The target is the antirestriction protein ArdA from Dialister invisus, or possibly a single domain of it.

Target sequence: MKLIDLLREGTIRTWHNHNFLVHMQFTDENYIADTIEEAIQVANMTKEQQETLSAYLDVFKEVKDKTIIVDIFNDCMFLTSSHNMTEYAKKWCAVYIRNDVYNSVKNYIDYRSLGASFYADGCYIKTPKGIIERLPNVPTKTI

Starting binder, a 65-residue minibinder: SEQDLILILVSSYERIKEISDDESIAKAEKLLEEFESASSVEEKREIVKKLEKLLEKEEEKKKKQ

Backbone model:
């Protein structure tokens, strides 16, 4: 939606003459943005994106690093379908291990330990609403 | 700065919505559309000046009511 539509609806308003108050329609929560560009991004987030931001705020209470907003808006940071790192590791193995290798080893994998290793090595956030994954800043060509 | 222009734009529009009739709100909304379409800070500054003048006129109308 364009800025004029967001202003007409009251989705974006000024906040203390320095910030913008944004109503997140899918979570029915308010977000305080530092710039109009940030405000427009949050207002135009999808349901899944606003739920990710809401889950992030449950843990951190505010967004100090605004690259979080950009990453959520670009689907580089999102709530996974997993409630904990063990479940995450299990789903990851089922998807990303070559099928013939996976079928040979799946009954021997310690998913709890693997999940702990993912958590230690990567960018994950444990929230009451599930695991948030943050993808690395990777150019169009990977490894 | 452009951030200051945007803050004035948004706060002026909010105030106009609060105190003005539909005709004046439509004028303000046309100015917002022009602001979004503007390609330079100078054009944006002139649009904000117009919006501020509209608000000033609307506040004078309210005082007389």

The site on ArdA combines helical residues (L3, I4, L7, R8, I36), strand residues (I12 through W15, N19, F20) and nearby loops that include H18 and D34. The binder lays two helices against it, with positions 3 to 17 making contact from the first and 29 to 36 from the second. All structures and effects described here are computational predictions, not measurements.

## Design 1: I6H and E36M

In the starting binder, I6 rests against target F20 and I36, while E36 touches target L3 and hydrogen bonds to its backbone. With both replaced, predicted affinity is lower. H6 reaches only I36, and M36 still touches L3 but cannot make the hydrogen bond. Either loss could be responsible, and neither mutation is kept.

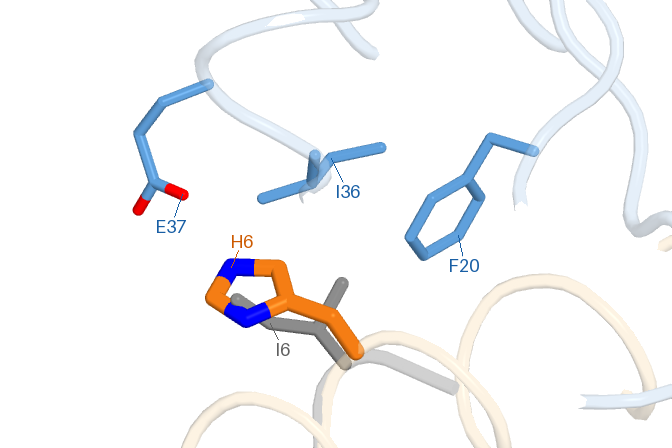
I6H beside target F20, I36 and E37, with the old side chain in gray, the new one in orange and target residues in blue. Each close-up shows one of several predicted models, with close polar atoms joined by dashes; the text counts only contacts that most of the models share.

## Design 2: Q3M

Binder Q3, near the start of the first helix, hydrogen bonds to the backbone of target D34. Methionine here is predicted to be harmless but no improvement, so Q3 stays. M3 gives up the bond and leans on target F20, probably an even trade of a polar contact for a nonpolar one.

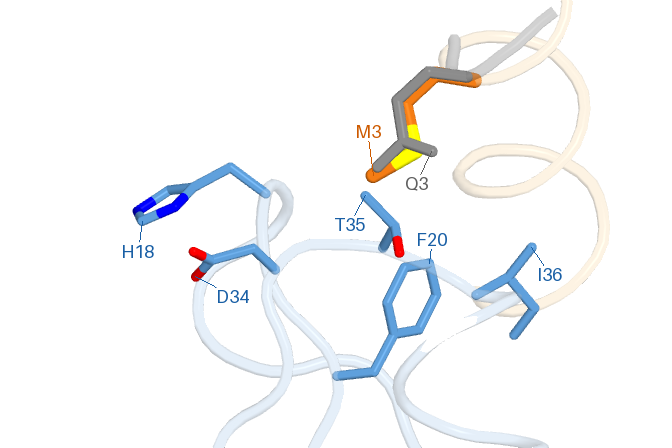
Q3M with target H18, F20 and D34 through I36.

## Design 3: E14D

Binder E14 lies against target R13 and T14, hydrogen bonding to both the backbone and side chain of T14. Shortening it leaves predicted affinity about the same, and E14 stays. D14 keeps the R13 contact and the backbone bond, while binder S11 now touches T14, which may help cover for the lost side-chain bond.

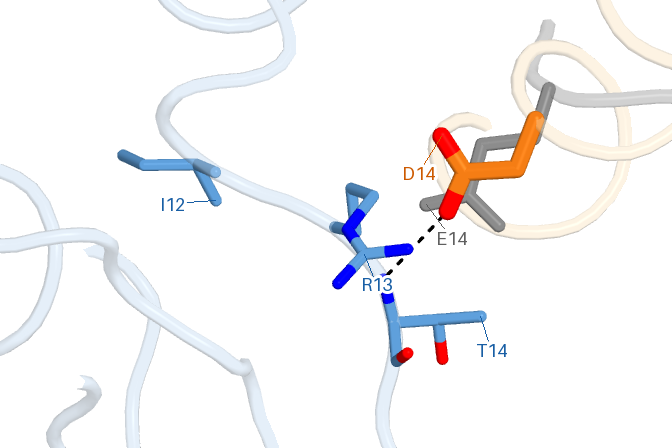
E14D next to target I12, R13 and T14.

## Design 4: Q3H and Y13E

This design replaces binder Q3, bonded to the target D34 backbone, and Y13, which lies across target L7 and R8. The pair is predicted to be very harmful and is dropped.

H3 touches target F20 and bonds to the target H18 backbone. E13 keeps only L7, and the neighboring binder E14 loses target R13 and both bonds to T14. Putting a charge where a ring covered a hydrophobic residue plausibly unsettles this stretch, though this design alone cannot separate the mutations.

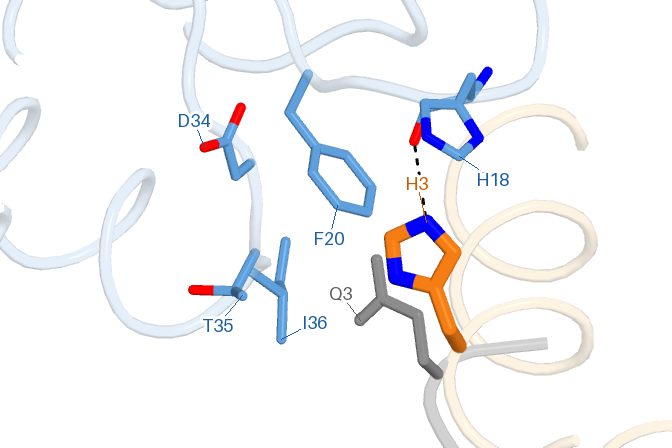
Q3H among target H18, F20, D34, T35 and I36.

## Design 5: I6T

Binder I6, in contact with target F20 and I36, becomes a smaller, more polar threonine. Predicted affinity is essentially unchanged, and the starting binder remains the best design so far. T6 holds I36 but not F20, suggesting that this position's F20 contact is dispensable.

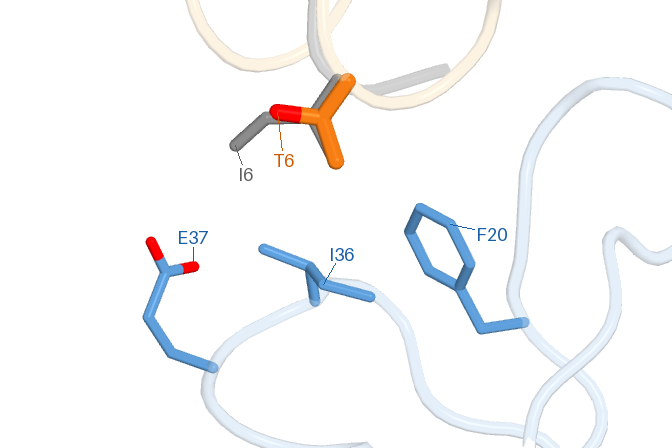
I6T near target F20, I36 and E37.

## Design 6: L32F

On the binder's second helix, L32 sits against target I4. Phenylalanine gives lower predicted affinity and is not kept, even though it reaches target L3, I4 and L7. Surrounding contacts shift: binder Y13 trades target R8 for I4, and binder E33 loses I4. The larger ring may displace its neighbors, so touching more of the target need not mean fitting it better.

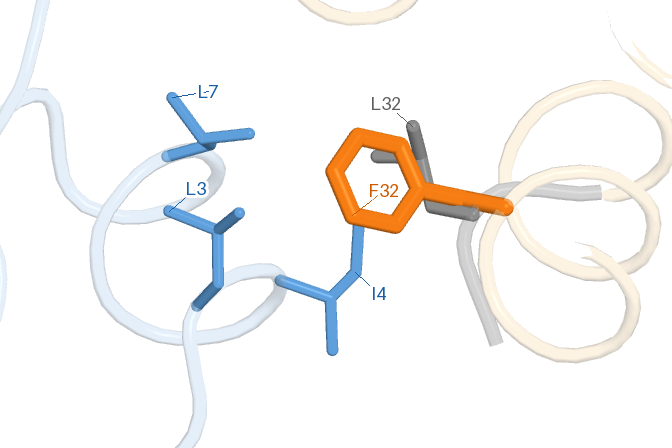
L32F with target L3, I4 and L7.

## Design 7: I6N and Y13V

Here the binder changes at I6, which touches target F20 and I36, and at Y13, which touches target L7 and R8. Predicted affinity is far lower, and both mutations are discarded. N6 retains I36, but V13 has no consistent contact with the target. Since I6T lost F20 without penalty, the missing tyrosine is the likelier cause, although asparagine could contribute.

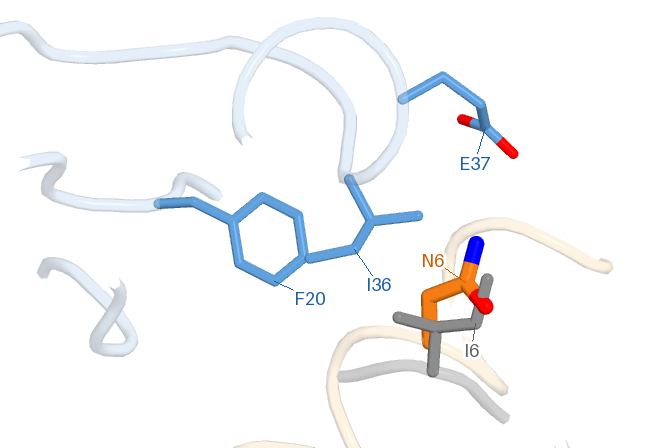
I6N alongside target F20, I36 and E37.

## Design 8: L32S and E33S

Binder L32 and E33 both contact target I4, and both become serine. This is predicted to be harmful, so the originals stay. The serines only graze I4, and binder K17 loses its bond to the target L7 backbone. Short polar side chains probably leave the hydrophobic I4 poorly covered.

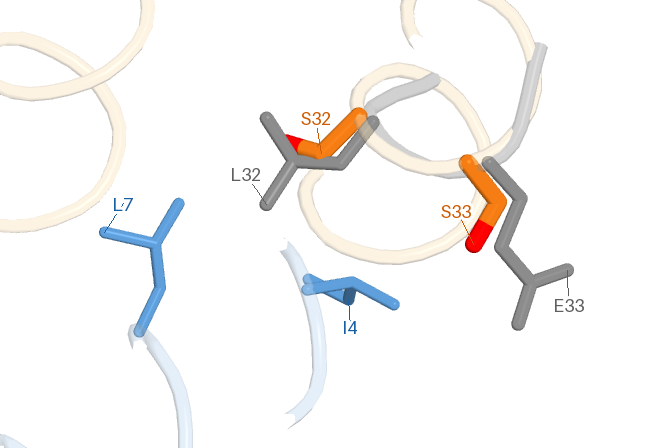
L32S and E33S with target I4 and L7.

## Design 9: I6F and V10L

Two hydrophobic binder residues grow: I6, against target F20 and I36, and V10, nestled among target L7, T14 and F20. The result is much lower predicted affinity, and the pair is dropped.

L10 adds contacts with target I12 and R13, F6 swaps F20 for target L3, and binder K17 loses its bond to the target L7 backbone. The extra bulk may keep the first helix from seating well, but the blame cannot be assigned to one mutation.

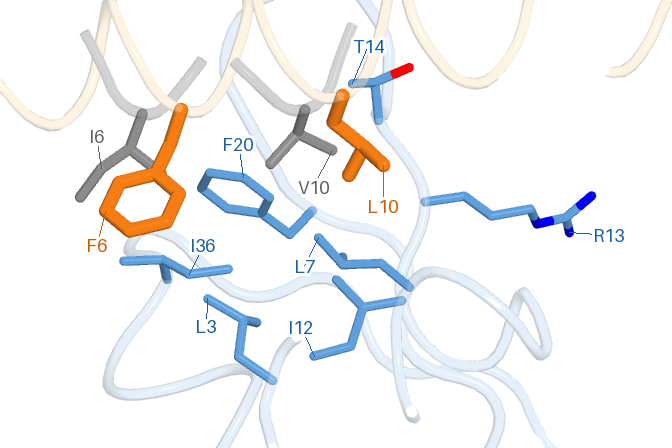
V10L and I6F amid target L3, L7, I12, R13, T14, F20 and I36.

## Design 10: Q3H

Binder Q3, with its hydrogen bond to the target D34 backbone, now becomes histidine with no other change. Predicted affinity is higher, making this the best design so far.

H3 bonds to the backbone of target H18 and rests against target F20. Its ring seems to do two jobs, where glutamine offered only a hydrogen bond and methionine only packing. The result also points to Y13E as the problem in design 4.

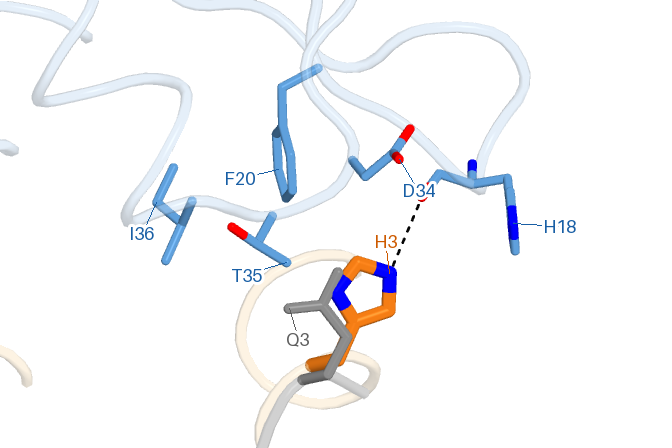
Q3H shown with target H18, F20 and D34 through I36.

## Design 11: D4M and L7Y

Binder D4 has no stable target contact, and binder L7 touches target N17, H18 and F20. Mutating both on top of Q3H is predicted to be helpful, and all three mutations carry forward.

M4 now meets target H18. Y7 contacts target T14, H18 and F20 and hydrogen bonds to the backbone of target W15, while binder I6 loses F20. Tyrosine likely suits this spot by pairing a broad ring with a polar tip, though M4 may share the credit.

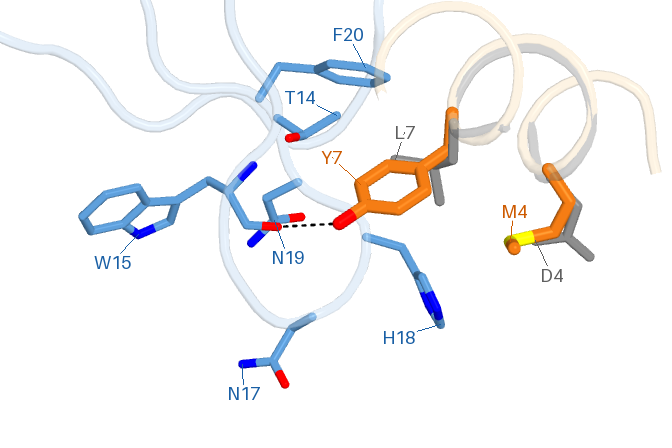
L7Y and D4M with target T14, W15 and N17 through F20.

## Design 12: Y7N

Binder Y7, which touches target T14, H18 and F20 and bonds to the W15 backbone, becomes asparagine. Predicted affinity is lower than for the best design so far, so Y7 stays. N7 still touches H18 and F20 and bonds to the H18 backbone instead. It appears too short to reach T14 and W15, and the substitute bond does not seem to compensate.

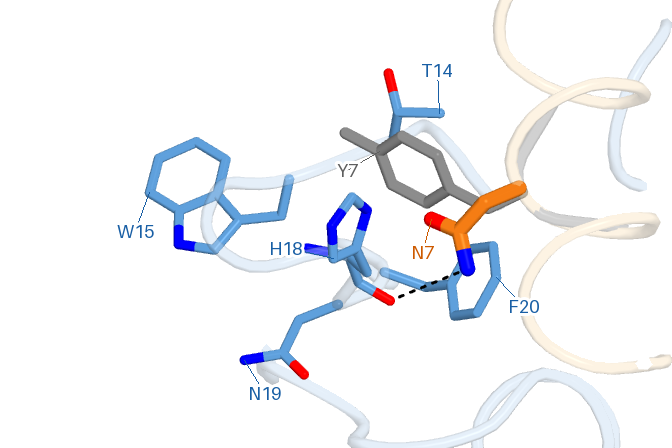
Y7N beside target T14, W15, H18, N19 and F20.

## Design 13: Y7L and E33M

Binder Y7, spanning target T14, W15, H18 and F20, reverts to leucine, while binder E33, against target I4, becomes methionine. The combination is predicted to be harmful and is not kept. M33 still touches I4. Binder L7 regains target N17 but loses T14 and the W15 bond, and binder M4 loses H18. That makes position 7 the likelier cause.

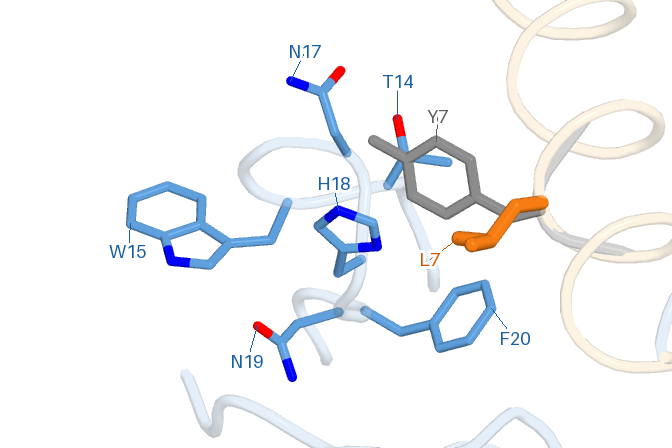
Y7L with target T14, W15 and N17 through F20.

## Design 14: Y7L

The same reversion is made alone, removing the binder tyrosine that lies against target T14, H18 and F20 and bonds to W15. Predicted affinity is again lower, and Y7 stays. Leucine touches target N17, H18 and F20, and binder M4 again loses H18. This isolates the value of tyrosine, which may act both through its own contacts and by helping position M4.

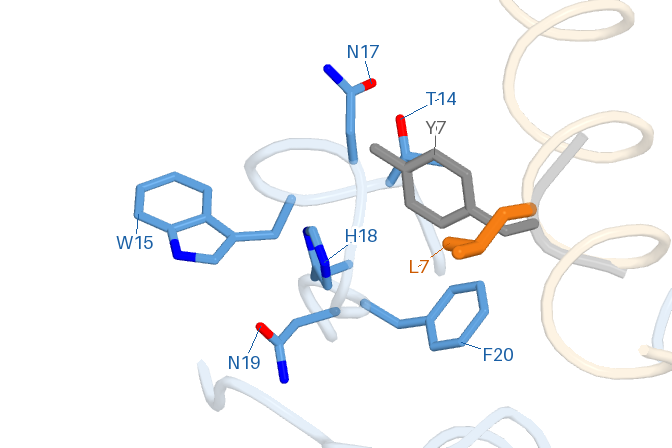
Y7L near target T14, W15, N17, H18, N19 and F20.

## Design 15: E36D

In the best design so far, binder E36 hydrogen bonds to the backbone of target L3. Aspartate is predicted to be harmless, with no gain, and is not adopted. D36 loses the bond and only brushes L3, suggesting that this bond contributes little.

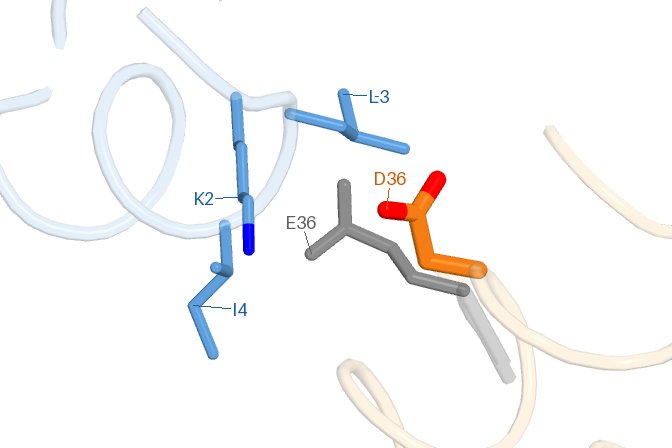
E36D next to target K2, L3 and I4.

## Design 16: I6S and E33R

Binder I6 now touches only target I36, and binder E33 touches target I4. With both mutated, predicted affinity hardly moves, and neither change is kept.

S6 and R33 preserve those contacts, although R33 brings a positive charge close to target R8. Binder Y13 loses R8 and K17 loses its bond to target L7, while binder L32 and E36 pick up target L7 and K2, respectively. These shifts may offset each other, but the contacts give no clear explanation.

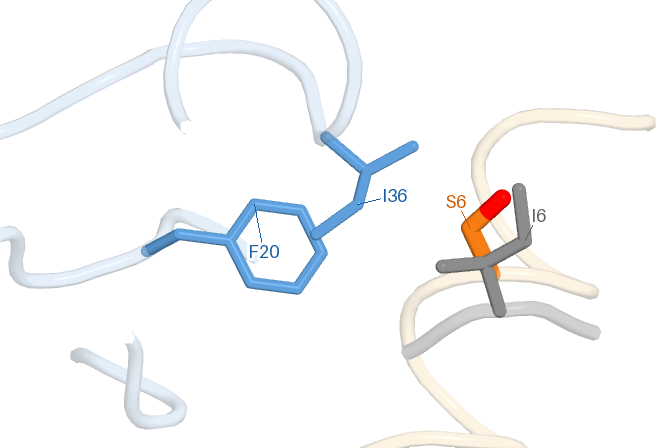
I6S with target F20 and I36.

## The overall best design

Design 11 is the best overall. It carries Q3H, D4M and L7Y, has far higher predicted affinity than the starting binder, and its interface is modelled with confidence.

Final sequence: SEHMLIYILVSSYERIKEISDDESIAKAEKLLEEFESASSVEEKREIVKKLEKLLEKEEEKKKKQ

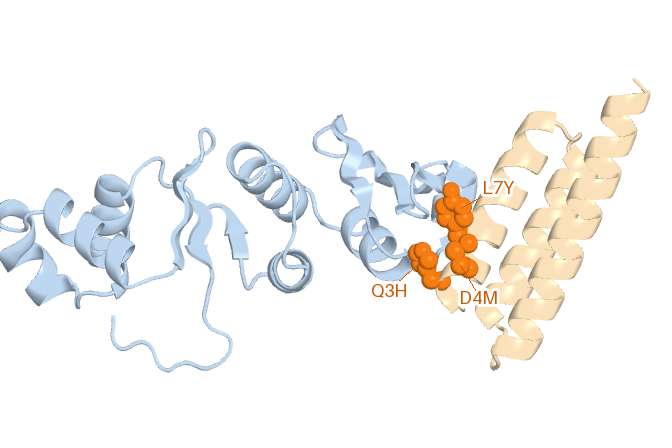
The final complex, with the target in pale blue, the binder in pale orange and the side chains from Q3H, D4M and L7Y as orange spheres.

## What this target wants from a binder

The predictions favor rings that pack around target H18 and F20 while hydrogen bonding to the target backbone. Histidine does this at binder position 3 and tyrosine at position 7, where both leucine and asparagine fare worse. Methionine at position 4 adds a contact with target H18, though its separate value is untested.

In the middle of the interface, the favored binder keeps a compact valine at 10 and tyrosine at 13, over target L7 and R8. Position 14 accepts either glutamate or aspartate to bond to the target T14 backbone, and leucine at 32 covers target I4. Binder K17 bonds to the backbone of target L7 and R8, and binder E29 forms a salt bridge with R8, but neither is varied here.

Binder positions 6, 33 and 36 look more forgiving, since some substitutions there leave predicted affinity unchanged. The predictions argue against replacing Y13 with a small or acidic residue, enlarging positions 6 and 10 together, putting phenylalanine at 32, or trimming both 32 and 33 to serine.